The target was a DinB-like domain-containing protein from Ktedonobacter.

Target sequence: MFDTTRKEYLLSLIQSEHARLEALLQPLSQQQMLQSGVAGSWSIKDILAHLTWWEQAMISEIVHGIELDPGLQGEPWSTERANALTVEAKRSTPLAAILSEFTNSYSQIVNMLESLEEKDLASAELFEHLANNTGRHYAEHRQMIESWLSL

Starting minibinder sequence: MSKEKRERVERKVEFSLQSIENETREFRARLAAGEDPERAAENFLFFLYMLRRRVRAFLRRLARE

Computed backbone of the complex, before any changes:
């Protein structure tokens, strides 16, 4: 028996959850991808934009030390407000572009995770935040989509 | 520390306190809506982690000026 490293855990989880999500979405029509009400008022398209934004925000903060502005324009932080603003900002973006951005962002987050050293991941705080905002975040929304599809 | 720098620190602190108040309200709302308490707590802890990093980065930049 061997221990899975924290990096191996993070990569395995996001890669498996990305594959599960892609498989779930592959047979869906454009109409299904745009239908509201999958998670609150959000469509699957909105969920993908939401996942993408949080990945980009995490890369910006952890790799570059730069806070990505969700559109708060000097207002104090609110996760609920940030989520609403960032999804709304992508509402007019075509579905094909959202899918492309999601795929590109997934590749970037995998690259970021691969670049982390185990000494950095010794921090349980960082490890849990990475897990909760990458692979576990995918799993959470995959389960919402499955529920909406009656799977 | 100059008066200008002190005022910037004070504004950053007030901004941070307001952000904490927002996230606390949202955390309580998630619990009231029946969200899994562990998941709601992890969301709040993520916010605190990022806030600490941002304040630390702010102070480091200010010290370099």
């Amino acid at each position: 028996m061997f221990d899975t490293t924290r990096k191996e855990y993070l990569l395995s989880l996001i890669q498996s959850e990305h594959a599960r999500l892609e498989a779930l979405l592959q047979p869906l029509s454009q109409q299904q991808m745009l239908q509201s009400g999958v998670a609150g008022s959000w469509s699957i398209k909105d969920i993908l934009a939401h996942l993408t934004w949080w990945e980009q925000a995490m890369i910006s903060e952890i790799v570059h030390g730069i806070e990505l502005d969700p559109g708060l324009q000097g207002e104090p932080w609110s996760t609920e407000r940030a989520n609403a603003l960032t999804v709304e900002a992508k509402r007019s973006t075509p579905l094909a572009a959202i899918l492309s951005e999601f795929t590109n962002s997934y590749s970037q987050i995998v690259n970021m995770l691969e670049s982390l050293e185990e000494k950095d991941l010794a921090s349980a705080e960082l490890f849990e935040h990475l897990a909760n905002n990458t692979g576990r975040h995918y799993a959470e929304h995959r389960q919402m989509i499955e529920s909406w599809l009656s799977l | 520390m100059s008066k200008e720098k002190r005022e910037r620190v004070e504004r950053k602190v007030e901004f941070s306190l307001q952000s904490i108040e927002n996230e606390t309200r949202e955390f309580r709302a998630r619990l009231a809506a029946g969200e899994d308490p562990e998941r709601a707590a992890e969301n709040f802890l993520f916010f605190l982690y990022m806030l600490r990093r941002r304040v630390r980065a702010f102070l480091r930049r200010l010290a370099r000026e």

All the structures and effects described here were predicted by computation and judged at the binding interface, not measured.

The first mutant carried Phe46→Asp, in the binder's second helix, and was expected to enhance affinity greatly. The phenylalanine had rested against the target's Trp54, Met58, His129 and Asn133. Aspartate gave up that packing and hydrogen-bonded to His129 and Asn133, which suggested that these polar side chains were better served by a hydrogen-bond acceptor than by a ring. The binder's Met50 and Arg54 also settled against target Trp77, while its Glu42 lost a hydrogen bond to target Asn132. This mutant became the running best.

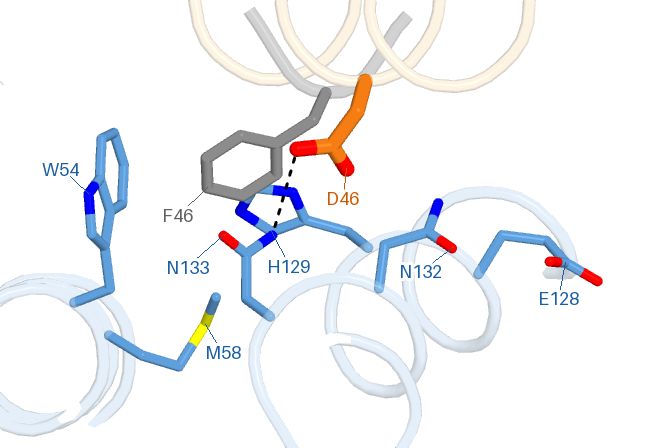
Phe46→Asp is shown near target Trp54, Met58, His129 and Asn133, with the old side chain in gray, the new one in orange and target residues in blue. The close-ups each come from a single predicted structure, whose polar contacts are dashed; the discussion ignores those that don't recur across predictions.

Tyr49→Phe, one turn along the same helix, was computed to be essentially neutral. Either ring lay against the target's Glu125, Leu126 and His129, so the hydroxyl appeared to add little. The running best kept its tyrosine.

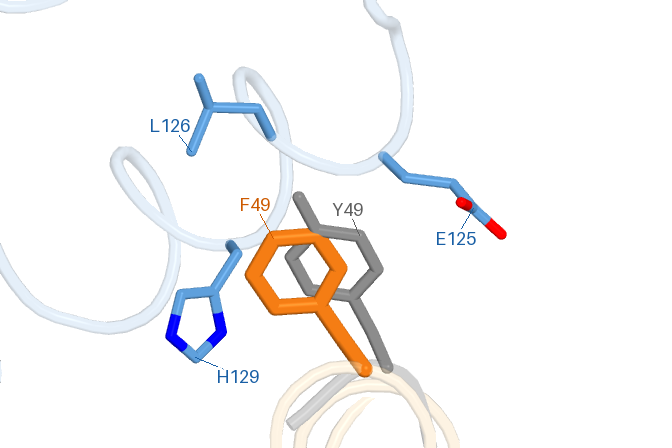
Tyr49→Phe is shown beside target Glu125, Leu126 and His129.

In the first helix, Phe15→His together with Ser19→Thr was expected to reduce affinity sharply. Phenylalanine had covered the target's loop residues Gly74, Glu75 and Pro76, whereas histidine reached only Gly74. Threonine kept the serine's hydrogen bond to the backbone of target Trp77, but the binder's Glu23 lost its packing against target Trp77 and Thr79, and its Arg39 lost a salt bridge to target Glu140. Poorer cover of the proline or crowding by the added methyl group could have been responsible. Neither mutation was kept.

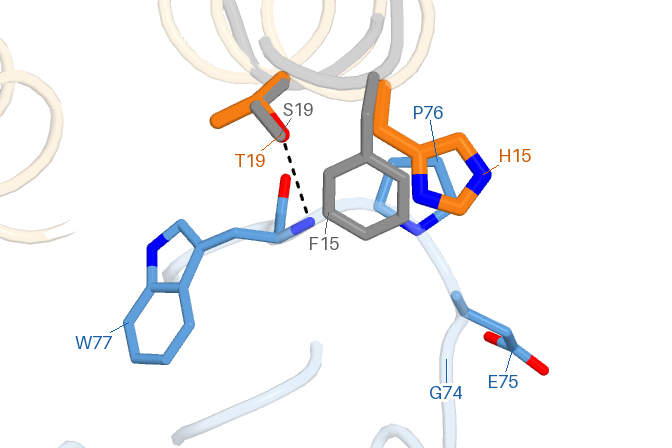
Phe15→His and Ser19→Thr are shown along target Gly74, Glu75, Pro76 and Trp77.

The next mutant combined Glu23→Tyr with Asp46→Tyr and was computed to be highly unfavorable. The binder could no longer be placed reliably on the target. In the running best, Glu23 had hydrogen-bonded to both the backbone and side chain of target Thr79, and Asp46 to target His129 and Asn133. Trading both carboxylates for bulky rings plausibly disrupted these anchors, though the damage could not be divided between them.

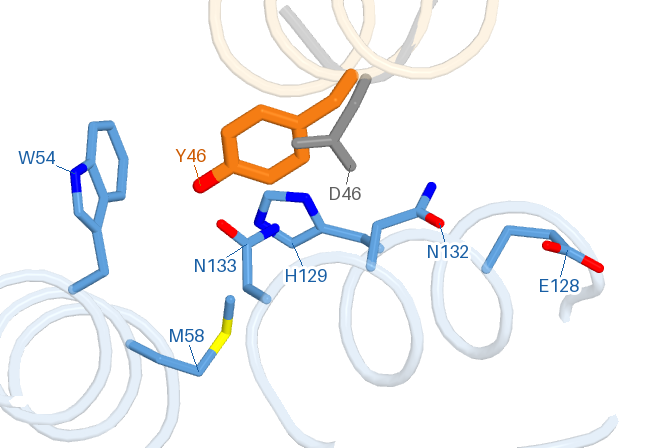
Asp46→Tyr is laid onto the earlier design's pose, near target Trp54, Met58, His129 and Asn133.

Phe47→Gln and Arg53→Gln, both in the second helix, were together expected to reduce affinity. Glutamine 47 replaced the phenylalanine's packing against target Trp77 with hydrogen bonds to Trp77 and Thr79, and the binder's Met50 shifted off that tryptophan. Arg53 had only grazed target Glu61 and Ile62, and its replacement made no lasting contact. One possible reading was that the new hydrogen bonds did not repay the loss of nonpolar cover on Trp77. The running best stood.

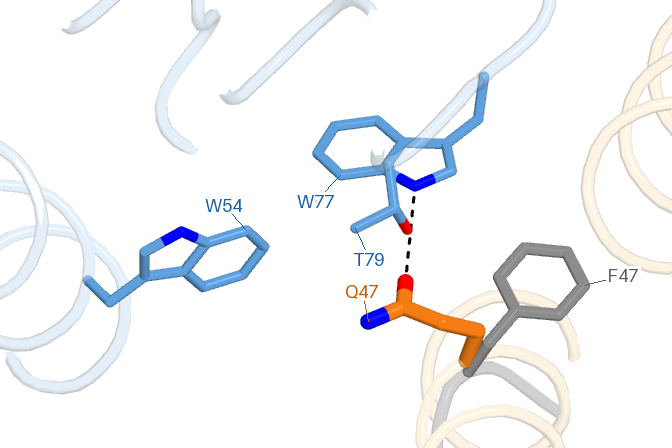
Phe47→Gln is shown with target Trp54, Trp77 and Thr79.

Arg53→Asn on its own was expected to leave affinity about the same and was not retained. Asparagine merely brushed target Glu61, much as the arginine had. Position 53 therefore looked peripheral, which pointed toward position 47 as the trouble in the previous mutant, without proving it.

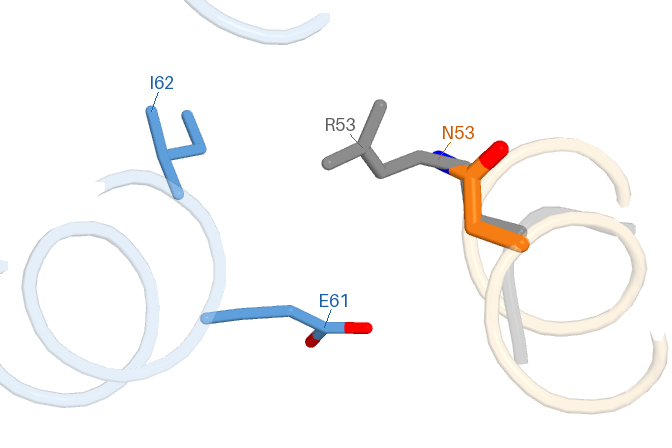
Arg53→Asn is shown near target Glu61 and Ile62.

For Ser19→Lys, the computed effect was strongly unfavorable. The binding arrangement became uncertain with this mutation alone. Serine had sat against target Trp77 and hydrogen-bonded to its backbone, a close approach that probably left no room for a long, charged side chain. Serine stayed.

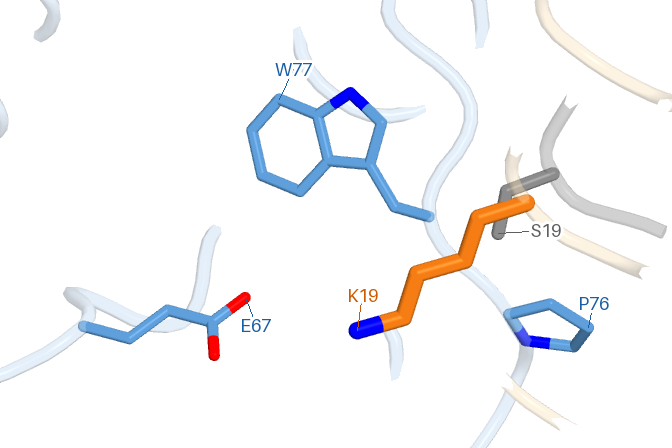
Ser19→Lys is shown with target Glu67, Pro76 and Trp77.

A mutant carrying Gln18→Leu and Asn22→Leu was expected to lose a great deal of affinity. Gln18 had touched target Pro76, while Asn22 had hydrogen-bonded to the backbone of target Trp77 and leaned on Ser78. With the leucines, the binder docked differently: both met target Ile62, and Leu18 also reached Leu116, Asp120 and Leu126. Leucine cannot supply a side-chain hydrogen bond, and the greasier helix face may have been drawn to another patch. The pair was discarded.

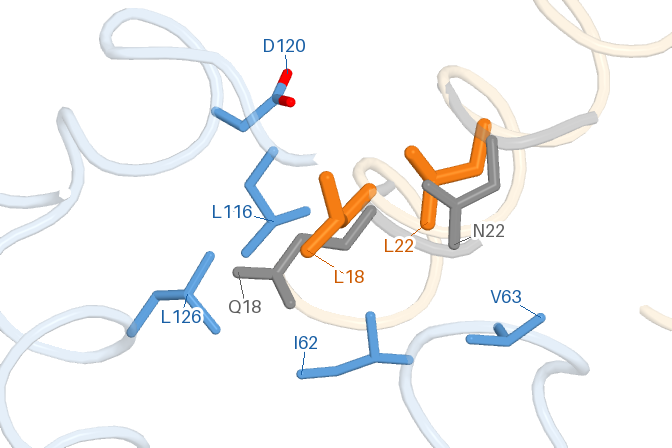
Gln18→Leu and Asn22→Leu are shown near target Ile62, Leu116, Asp120 and Leu126, with the old binder laid onto the new pose.

At the same positions, Gln18→Ser with Asn22→Phe was computed to be very unfavorable. No dependable placement emerged, so there were no new contacts to interpret. Like the leucine pair, this mutant removed the amide that had bonded to the backbone of target Trp77. That made binder Asn22 a likely anchor, although position 18 had changed both times.

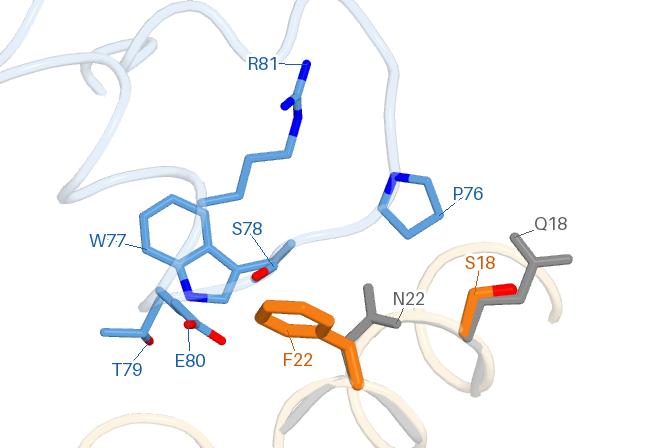
Gln18→Ser and Asn22→Phe are laid onto the earlier design's pose, beside target Pro76, Trp77, Ser78 and Thr79.

Further along the first helix, Glu23→Asp plus Glu26→Val was expected to reduce affinity severely. Aspartate preserved the hydrogen bonds to target Thr79 but no longer reached Trp77. Valine lost the hydrogen bonds that Glu26 had made to target Ser78 and the backbone of Glu80, keeping only a glancing contact with Glu80. Removing a negative charge from beside that glutamate apparently did not compensate for the lost reach and bonding. Both binder glutamates remained.

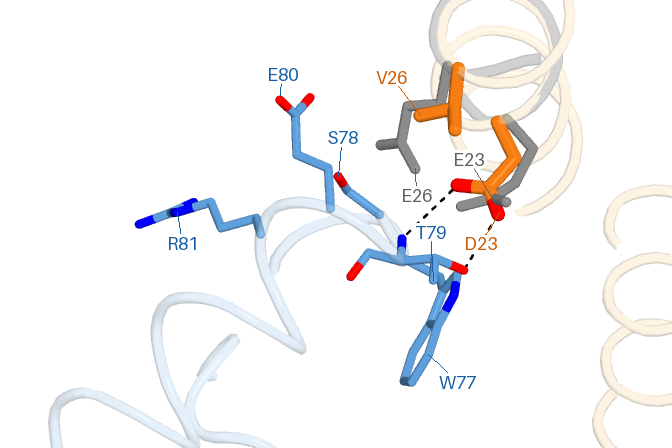
Glu23→Asp and Glu26→Val are shown beside target Trp77, Ser78, Thr79 and Glu80.

Phe15→Val made little difference to the computed affinity, and the running best was unchanged. Valine let go of target Gly74 and Glu75 but still touched Pro76. A large ring thus seemed dispensable here, and the proline, which histidine had missed, may have been the contact that mattered.

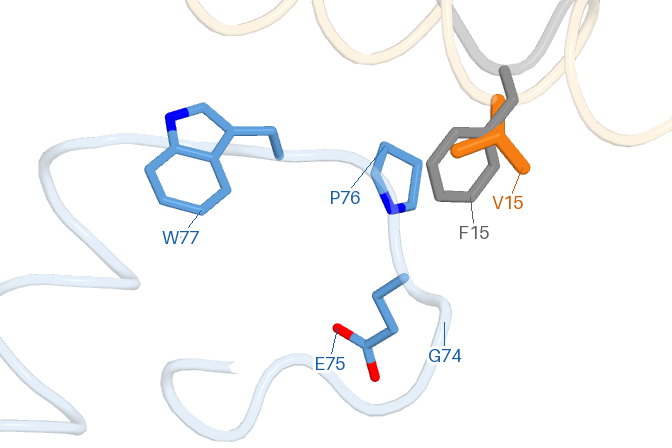
Phe15→Val is shown with target Gly74, Glu75, Pro76 and Trp77.

Phe15→Tyr paired with Gln18→Lys was expected to enhance affinity. Tyrosine lay against target Glu75 and Pro76, no longer touching Gly74, and lysine met Pro76 as glutamine had. The binder's Arg54 moved from target Trp77 toward Glu61. These modest shifts did not clearly explain the gain. An added positive charge might have suited this acidic surface, but the lysine formed no salt bridge, and neither mutation was tested alone. Both were carried forward in the new running best.

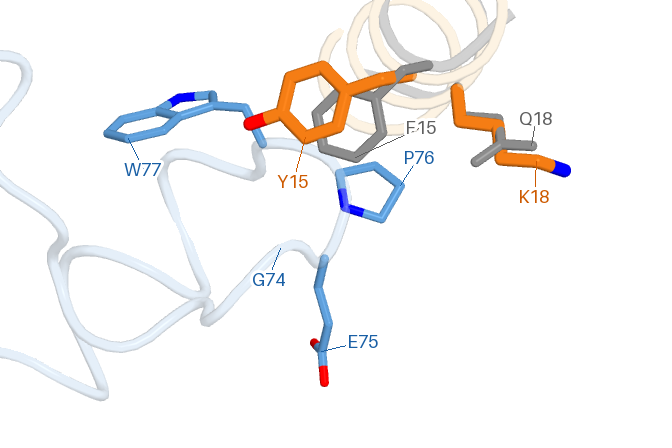
Phe15→Tyr and Gln18→Lys are shown along target Gly74, Glu75, Pro76 and Trp77.

On that background, Asp46→Glu was computed to be neither favorable nor unfavorable. Glutamate kept the hydrogen bonds to target His129 and Asn133 and added one to Asn132, while the binder's Tyr49 lost touch with target Leu126. The site seemed to accept a carboxylate at either length, and aspartate was retained.

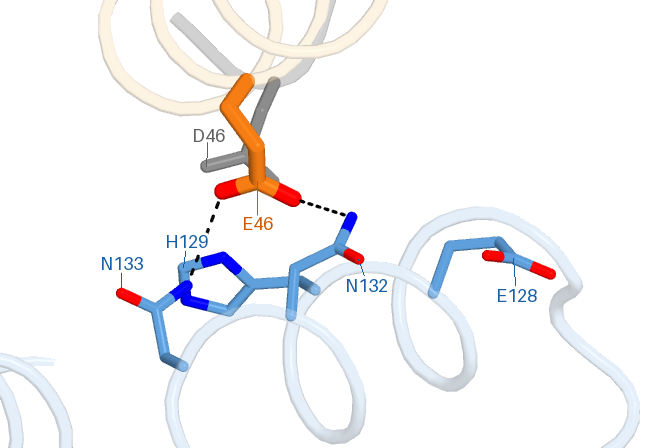
Asp46→Glu is shown with target Glu128, His129, Asn132 and Asn133.

With Arg39→Glu and Tyr49→Phe, both in the second helix, the expected affinity hardly moved. The charge reversal removed a salt bridge to target Glu140 and left position 39 without a stable partner, while phenylalanine again matched tyrosine against target Glu125, Leu126 and His129. Since Tyr49→Phe had been neutral earlier, the salt bridge probably contributed little. Neither mutation was adopted.

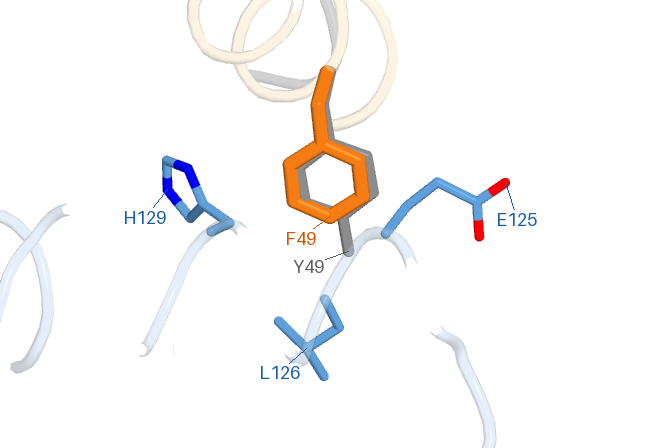
Tyr49→Phe is shown against target Glu125, Leu126 and His129.

Met50→Trp with Arg54→Lys, further along that helix, was computed to be unfavorable. The new tryptophan contacted target Trp77, as methionine had. Arginine had lain against target Glu61 and Glu67 with a salt bridge to Glu61, whereas lysine bridged to Glu67 and lost the packing. Near target Glu140, the binder's Arg30 gained a salt bridge, but its Glu35 brought a like charge close. The larger ring or the lost arginine packing might have accounted for the decline, and the running best stayed.

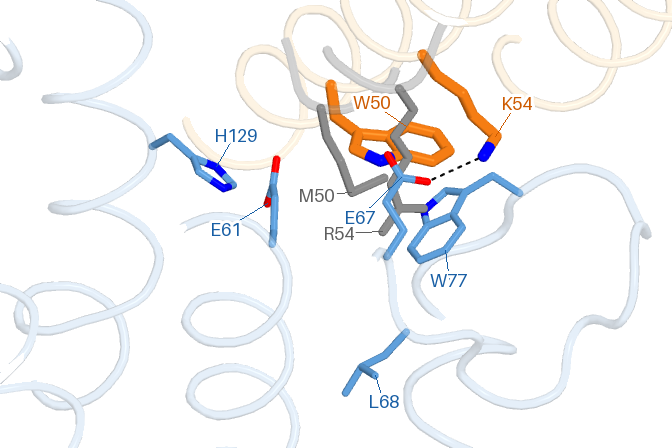
Met50→Trp and Arg54→Lys are shown with target Glu61, Glu67 and Trp77.

The combination of Glu23→Tyr and Arg53→Tyr was expected to reduce affinity drastically. The prediction did not settle on a trustworthy complex. Arg53 had only skimmed target Glu61, Ile62 and Leu126, whereas Glu23 had been bonded to target Thr79. Both mutants containing Tyr23 had lost a reliable pose, making it the likelier cause, although a clash from Tyr53 could not be excluded. The pair was set aside.

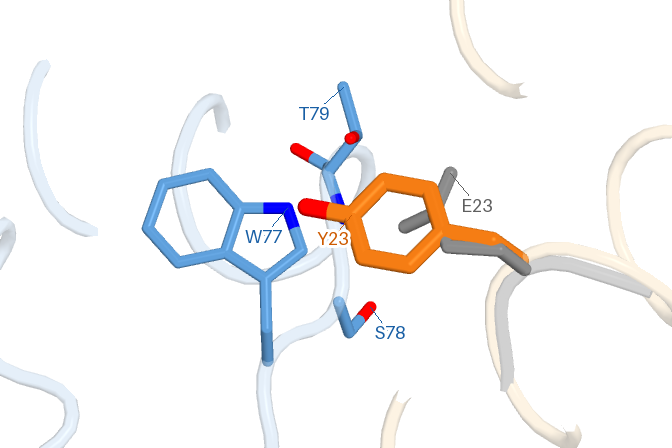
Glu23→Tyr is laid onto the earlier design's pose, beside target Trp77, Ser78 and Thr79.

The best design overall carried Phe46→Asp, Phe15→Tyr and Gln18→Lys. Its interface was predicted with confidence, and it was expected to bind far more tightly than the starting design.

Final sequence: MSKEKRERVERKVEYSLKSIENETREFRARLAAGEDPERAAENFLDFLYMLRRRVRAFLRRLARE

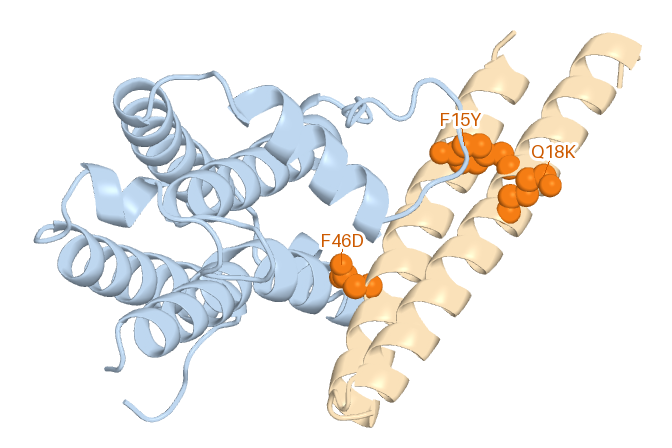
The whole final complex is shown with the target in pale blue, the binder in pale orange and the side chains that differ from the start as orange spheres.

Taken together, the predictions favored a binder that held two regions of this target. Along the target's stretch from Pro76 to Glu80, they favored polar side chains of the right length on the first helix: a small serine at 19 and asparagine at 22 for the backbone of Trp77, and glutamates at 23 and 26 for Ser78, Thr79 and the backbone of Glu80. Binder Tyr15 and Lys18 were the preferred pair over target Pro76, while binder Phe47 and Met50 gave target Trp77 nonpolar cover, with Arg54 nearby engaging target Glu61 and Glu67.

At the target's His129 and Asn133, the predictions favored a carboxylate at binder position 46, either aspartate or glutamate, with tyrosine or phenylalanine at 49 against target Glu125, Leu126 and His129. Binder positions 39 and 53 appeared more forgiving. The changes to avoid were a long side chain at 19, nonpolar or bulky replacements at 22, 23 and 26, and loss of the ring at 47, although all but the first of these were inferred from double mutants.